Side-chain edits in a minibinder against a bacterial adhesin

A phenylalanine one residue from the end of the target sequence, with a lysine and an arginine close by, marked the site examined here. The target was a bacterial adhesin, possibly a single domain of it, and the binder was a 92-residue miniprotein that faced it mainly with beta strands.

Target sequence: MKTKLFCLCILGCLSGTAQAEYYKLTVKKISSNLYATSAGVFIQTKYCYAGSSFEEEAILKYEKYSYDNELIFIESNDKCDVEKVFR

Starting binder sequence: GLVIREKPPQGKIFDVHSPNFADDLMEEFGRKDADVESFEDDGNTVYVLVFDDGSRLAATAPNDTSDPNALLHEYYFDKEGGEMDLYPYRVQ

Co-folded model of the target and the binder:
Amino acid sequence: MKTKLFCLCILGCLSGTAQAEYYKLTVKKISSNLYATSAGVFIQTKYCYAGSSFEEEAILKYEKYSYDNELIFIESNDKCDVEKVFR
Amino acid sequence: GLVIREKPPQGKIFDVHSPNFADDLMEEFGRKDADVESFEDDGNTVYVLVFDDGSRLAATAPNDTSDPNALLHEYYFDKEGGEMDLYPYRVQ
Repeated sequence: MKTKLFCLCILGCLSGTAQAEYYKLTVKKISSNLYATSAGVFIQTKYCYAGSSFEEEAILKYEKYSYDNELIFIESNDKCDVEKVFR
Repeated sequence: GLVIREKPPQGKIFDVHSPNFADDLMEEFGRKDADVESFEDDGNTVYVLVFDDGSRLAATAPNDTSDPNALLHEYYFDKEGGEMDLYPYRVQ
């Protein structure tokens, strides 16, 4: 008798925490706290020392009205708080 | 409508301390209105203008204009997200 016990996956309750979207884009630093992006928008950061004037891959963690938005630099794994996305 | 220049006009100097400076930026681009925001950033005042057609301009204005090498740097996205890197202007 083979009992392939399919463990009941409790994954159906995971939907309640996905409040932010993650966007992969390229960024270049055009001021200490301003980035131009491949999405055609500007991103203002707070006290950000990451990045350079050369294009590099980043992830924007973004939700409108969130205070926890971040710009994540993929190669360095540096993270900067986002003050505003100008859209 | 929108005018983009690769080089500043001969003799053009922006007064970055003028209360009309943001309006002067709009006029450079042939516009009369924008959503204008600004913030201080390492000795510069950064301006971001979002025009009503969805195009966007960033301008980095140095706070200290006594340096003869001080320049206004601009970065522009058209309404489709196409970028144009603009020739910097002299400032006062």

All structures and binding outcomes here were computed, and none was measured. Each variant carried one edit to the binder and was compared with the reference, meaning the best design so far, initially the starting sequence.

Changing Phe39 to Leu made predicted binding far weaker. In the binder's first strand, the ring had rested against target Leu34 and Gln44, and the variant could not be placed reliably on the target. Leucine is also hydrophobic, so the ring's size or flat shape probably mattered.

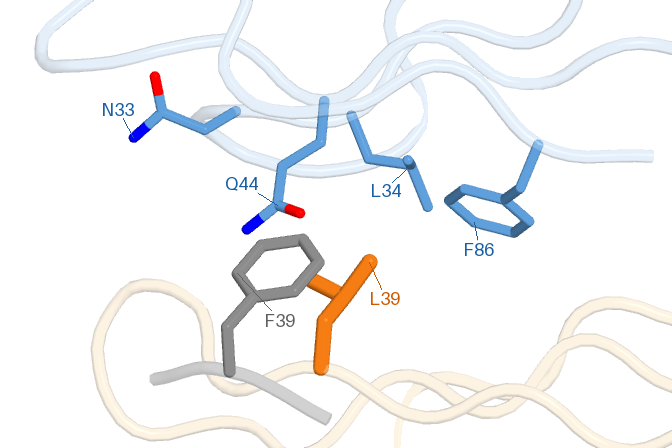
Phe39 to Leu, with the old side chain in gray, the new one in orange, and target Asn33, Leu34, Gln44 and Phe86 in blue. Throughout, dashed lines are the polar contacts of just the one model drawn; the description keeps to bonds found in a majority of the models.

Val46 to His, in the second strand, weakened predicted binding. Valine had only grazed target Ser31 and Leu34, whereas histidine leaned on that leucine. However, binder Asp41 lost hydrogen bonds to target Ser31 and the backbone of Ser32 and Asn33, gaining one to the Ser32 side chain. That disturbance may have outweighed the added packing.

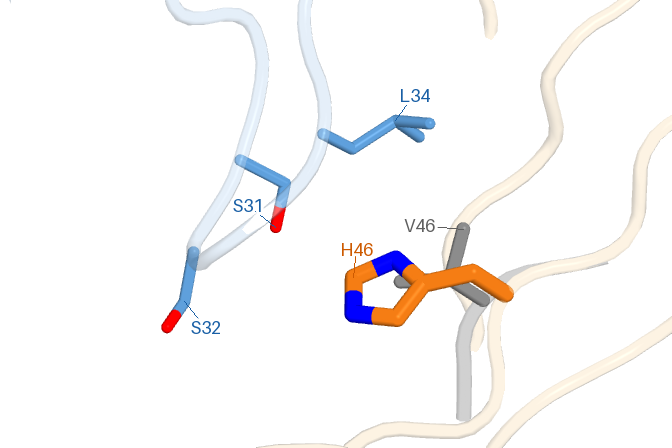
Val46 to His beside target Ser31, Ser32 and Leu34.

With Val48 to Met, predicted binding fell sharply. This second-strand valine had touched target Leu34 and Phe86, and methionine gave no dependable bound arrangement. A long, flexible side chain may have suited the strand less well than a compact, branched one.

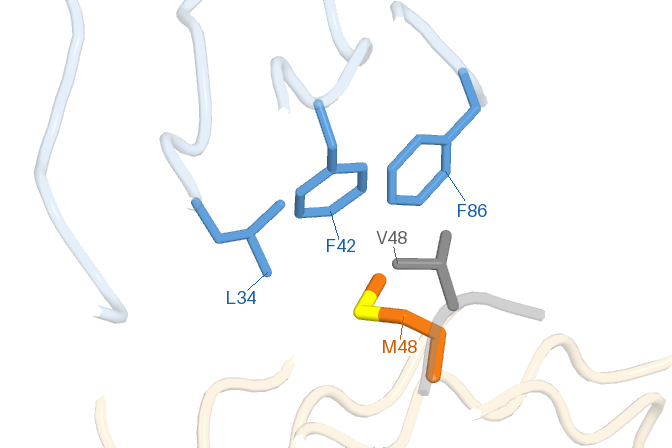
Val48 to Met among target Leu34, Phe42 and Phe86.

Asp41 to Asn was predicted to bind much more weakly. From the first strand, aspartate had hydrogen-bonded to target Ser31 and Asn33 and to the backbone of Ser32 and Asn33. The variant's placement was uncertain. Asparagine removes the charge and replaces an accepting oxygen with a donor group, which plausibly mismatched this cluster of partners.

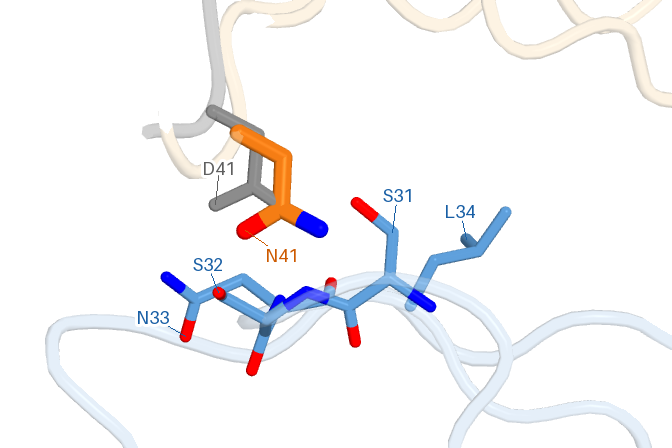
Asp41 to Asn, laid onto the reference pose, with target Ser31, Ser32, Asn33 and Leu34.

Tyr75 to Val, in the fourth strand, caused a large loss of predicted binding. Tyrosine had lain against target Ile30, Ala36 and Phe42 and hydrogen-bonded to Lys28. No trustworthy complex emerged with valine, which was probably too short to cover that hydrophobic patch.

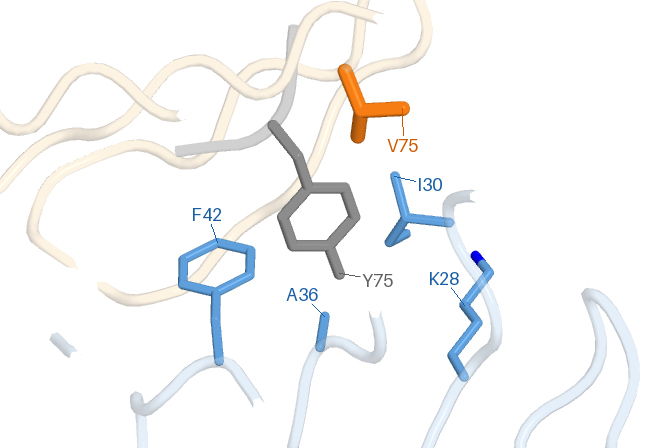
Tyr75 to Val facing target Lys28, Ile30, Ala36 and Phe42.

Phe39 to Asn left predicted binding far weaker. A small polar amide replaced the ring that had met target Leu34 and Gln44, and the binder's position became unreliable. Together with the leucine result, this suggested a need for a broad aromatic surface.

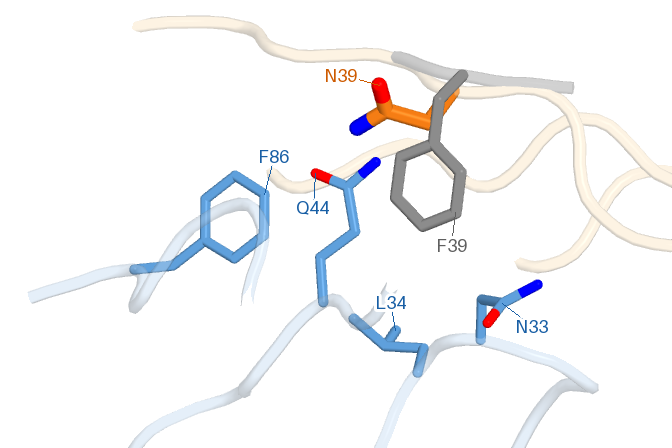
Phe39 to Asn, laid onto the reference pose, near target Asn33, Leu34, Gln44 and Phe86.

For Ala58 to Pro, modelled binding was much weaker. Alanine in the third strand had sat against target Phe42, and the variant had no well-defined placement. Proline lacks a backbone amide hydrogen and restricts the chain, so it may have distorted the strand itself.

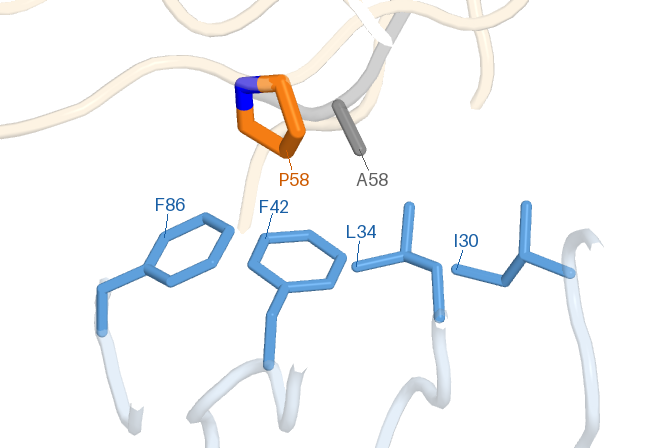
Ala58 to Pro with target Ile30, Leu34, Phe42 and Phe86.

Glu37 to Leu greatly weakened predicted binding. This first-strand glutamate had formed a salt bridge with target Lys84 and touched both Lys84 and Phe86. Leucine yielded no credible complex, probably because it could offer packing but no complementary charge.

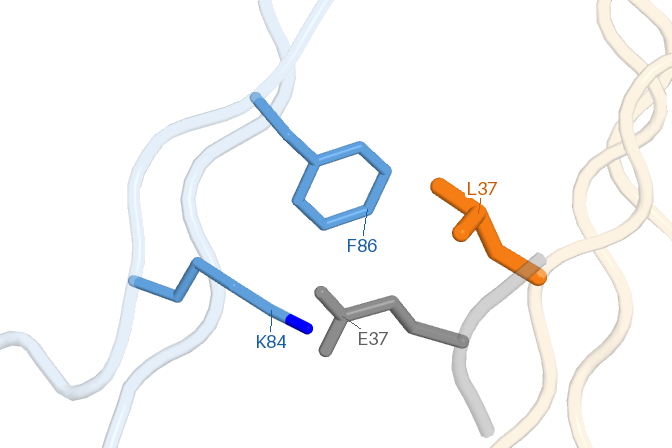
Glu37 to Leu beside target Lys84 and Phe86.

After the edit Phe77 to Asn, predicted binding dropped steeply. The fourth-strand ring had covered target Ala36, Gly40 and Phe42, and the variant's contacts could not be assigned with confidence. Alanine and glycine leave room for a large side chain, and a short polar one presumably filled it poorly.

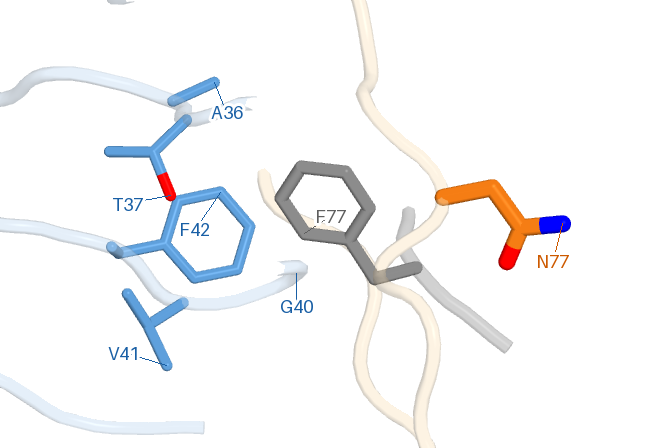
Phe77 to Asn near target Ala36, Gly40 and Phe42.

Glu37 to Asp made predicted binding far stronger, and this variant became the reference. Aspartate kept the salt bridge with target Lys84 and the contact with Phe86, but no longer packed against the lysine. Being one methylene shorter, it may have held the charge at a better distance with less flexibility, though the contacts alone did not explain so large a gain.

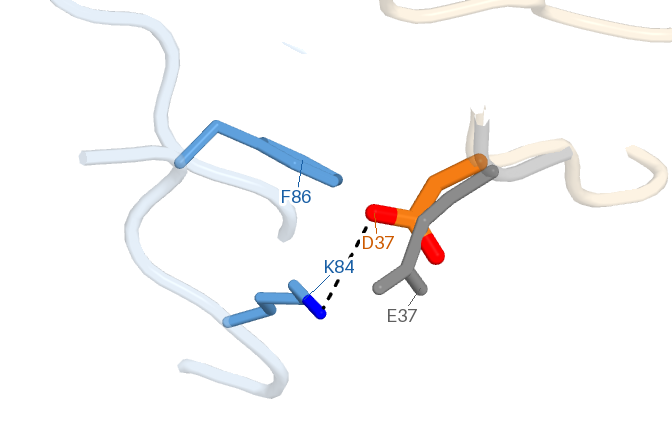
Glu37 to Asp beside target Lys84 and Phe86.

Val48 to Leu, made with Asp37 in place, gave far weaker predicted binding. Leucine retained target Leu34 and Phe86 and also reached Phe42. Meanwhile, binder Arg56 lost contact with target Val41, and binder Tyr75 lost its hydrogen bond to target Lys28 and its contact with Ala36. Leucine's shape may have unsettled its neighbors, so an extra local contact was no guarantee of a better interface.

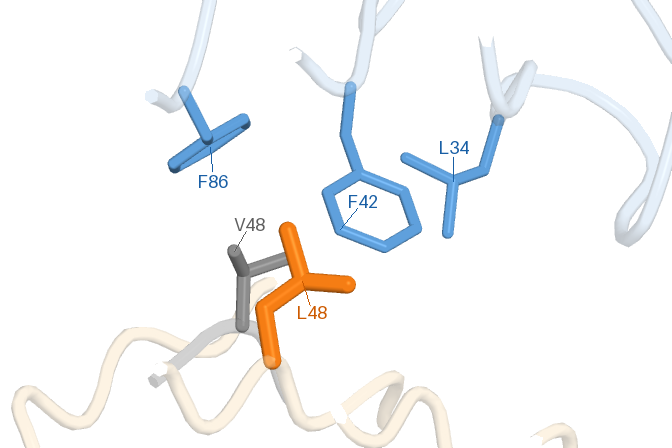
Val48 to Leu among target Leu34, Phe42 and Phe86.

Val46 to Thr was predicted to bind more weakly. Threonine still brushed target Leu34 but no longer Ser31, and binder Val50 gained contact with target Arg87. Binder Asp41 underwent the same exchange of hydrogen bonds as with histidine at position 46, suggesting that a polar neighbor disturbed its network.

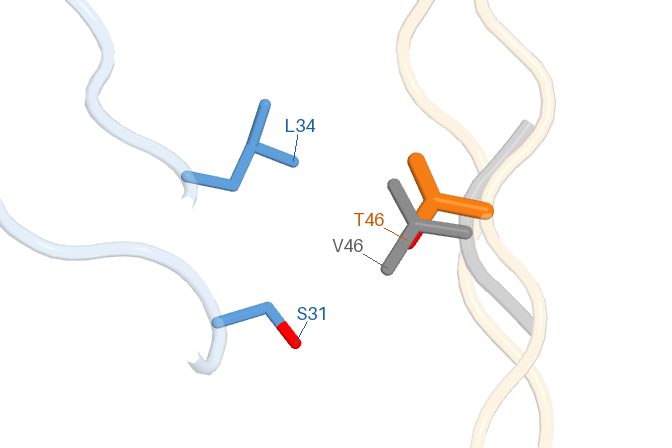
Val46 to Thr next to target Ser31 and Leu34.

Val48 to Ile left predicted binding essentially unchanged, and valine was retained. Like leucine, isoleucine added target Phe42 to Leu34 and Phe86, but the only loss elsewhere was the hydrogen bond from binder Tyr75 to target Lys28. Isoleucine and valine both branch at the beta carbon, a shape that favors strands and may explain why they fared better than leucine or methionine.

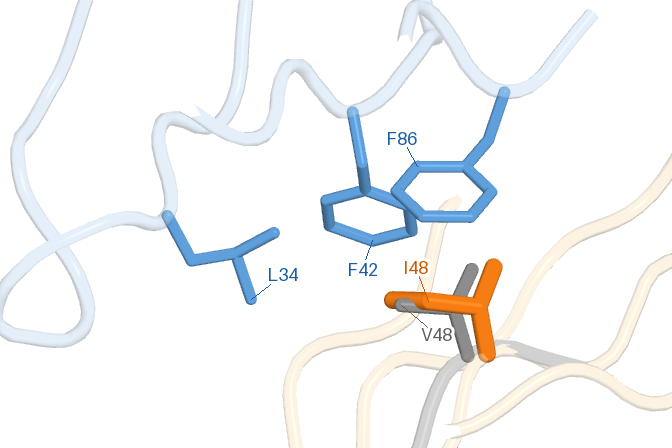
Val48 to Ile among target Leu34, Phe42 and Phe86.

Gly81 to Thr strengthened predicted binding and joined Asp37 in the reference. Neither residue at this loop position made steady contact with the target. Elsewhere, binder Leu2 gained contacts with target Thr26, Val27 and Lys28, while binder Val48 lost target Leu34, and binder Tyr75 lost target Ala36 and the Lys28 hydrogen bond. Threonine may have stiffened the loop and shifted the binder's seating, although no direct contact accounted for the effect.

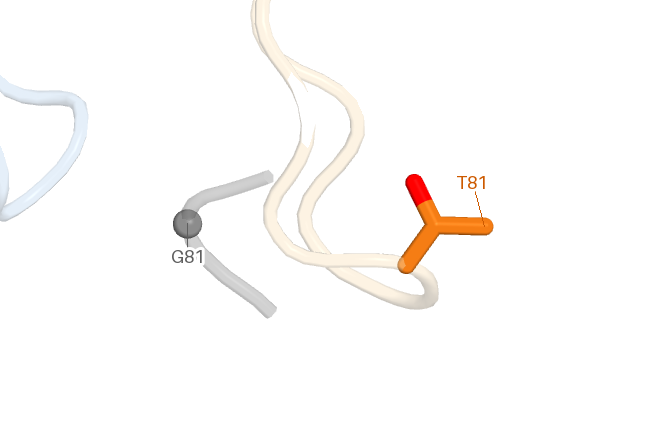
Gly81 to Thr, with the earlier binder laid onto the new pose and no target residue near enough to draw.

With Leu2 to Lys, predicted binding became weaker. In the binder's N-terminal loop, leucine had nestled against target Thr26, Val27, Lys28, Ala36 and Thr37, and its backbone had hydrogen-bonded to Lys28 and Glu55. Lysine instead put a positive charge near target Lys28. Lost packing and repulsion probably both contributed, amid other shifts that included binder Thr60 replacing Asp41 as a hydrogen-bond partner of target Ser31.

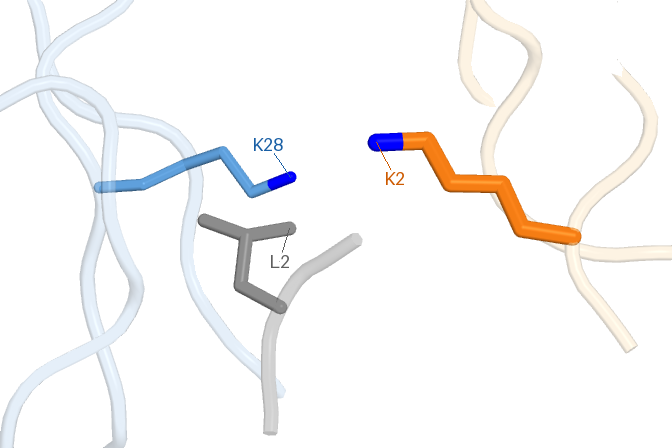
Leu2 to Lys near target Lys28, with the earlier binder laid onto the new pose.

Val48 to Lys weakened predicted binding severely. Lysine kept valine's contact with target Phe86 but brought a like charge close to target Lys84, and binder Arg56 lost its hydrogen bond to the target's Phe86 backbone. Repulsion probably compounded the cost of a long, unbranched side chain.

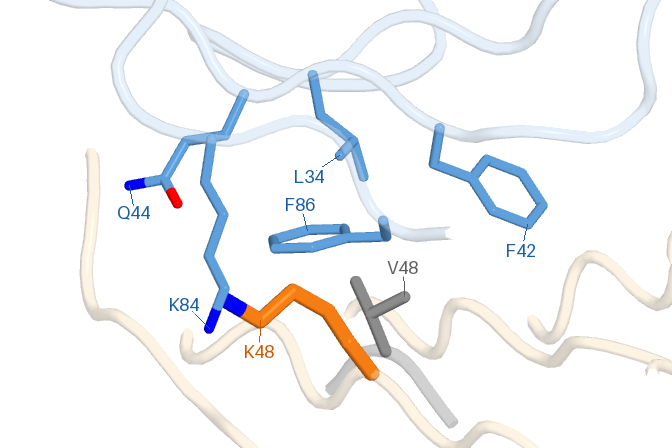
Val48 to Lys with target Leu34, Phe42, Gln44, Lys84 and Phe86.

The best design overall carried Glu37 to Asp and Gly81 to Thr. Its predicted binding was far stronger than that of the start, and its interface was modelled with confidence.

Final binder sequence: GLVIREKPPQGKIFDVHSPNFADDLMEEFGRKDADVDSFEDDGNTVYVLVFDDGSRLAATAPNDTSDPNALLHEYYFDKETGEMDLYPYRVQ

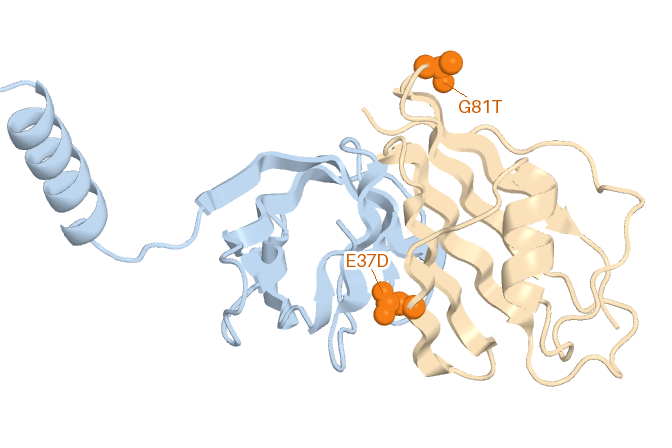
The final complex, with the target in pale blue, the binder in pale orange, and the edited side chains Asp37 and Thr81 as orange spheres.

The predictions favored a binder with aromatic rings over the target's hydrophobic patches: Phe39 against target Leu34 and Phe86, Tyr75 against target Ile30 and Phe42, and Phe77 over target Gly40. Alongside them, they preferred valine or isoleucine at binder position 48, alanine over proline at 58, and leucine over lysine at 2. They also favored two short acidic side chains, Asp37 paired with target Lys84 and Asp41 bonded to target Ser31 through Asn33. Valine at binder position 46 and threonine at 81 appeared to help indirectly. The predictions disfavored shrinking the rings, neutralizing either acid, making position 46 polar, giving up beta branching at 48, and placing positive charge beside target Lys28 or Lys84.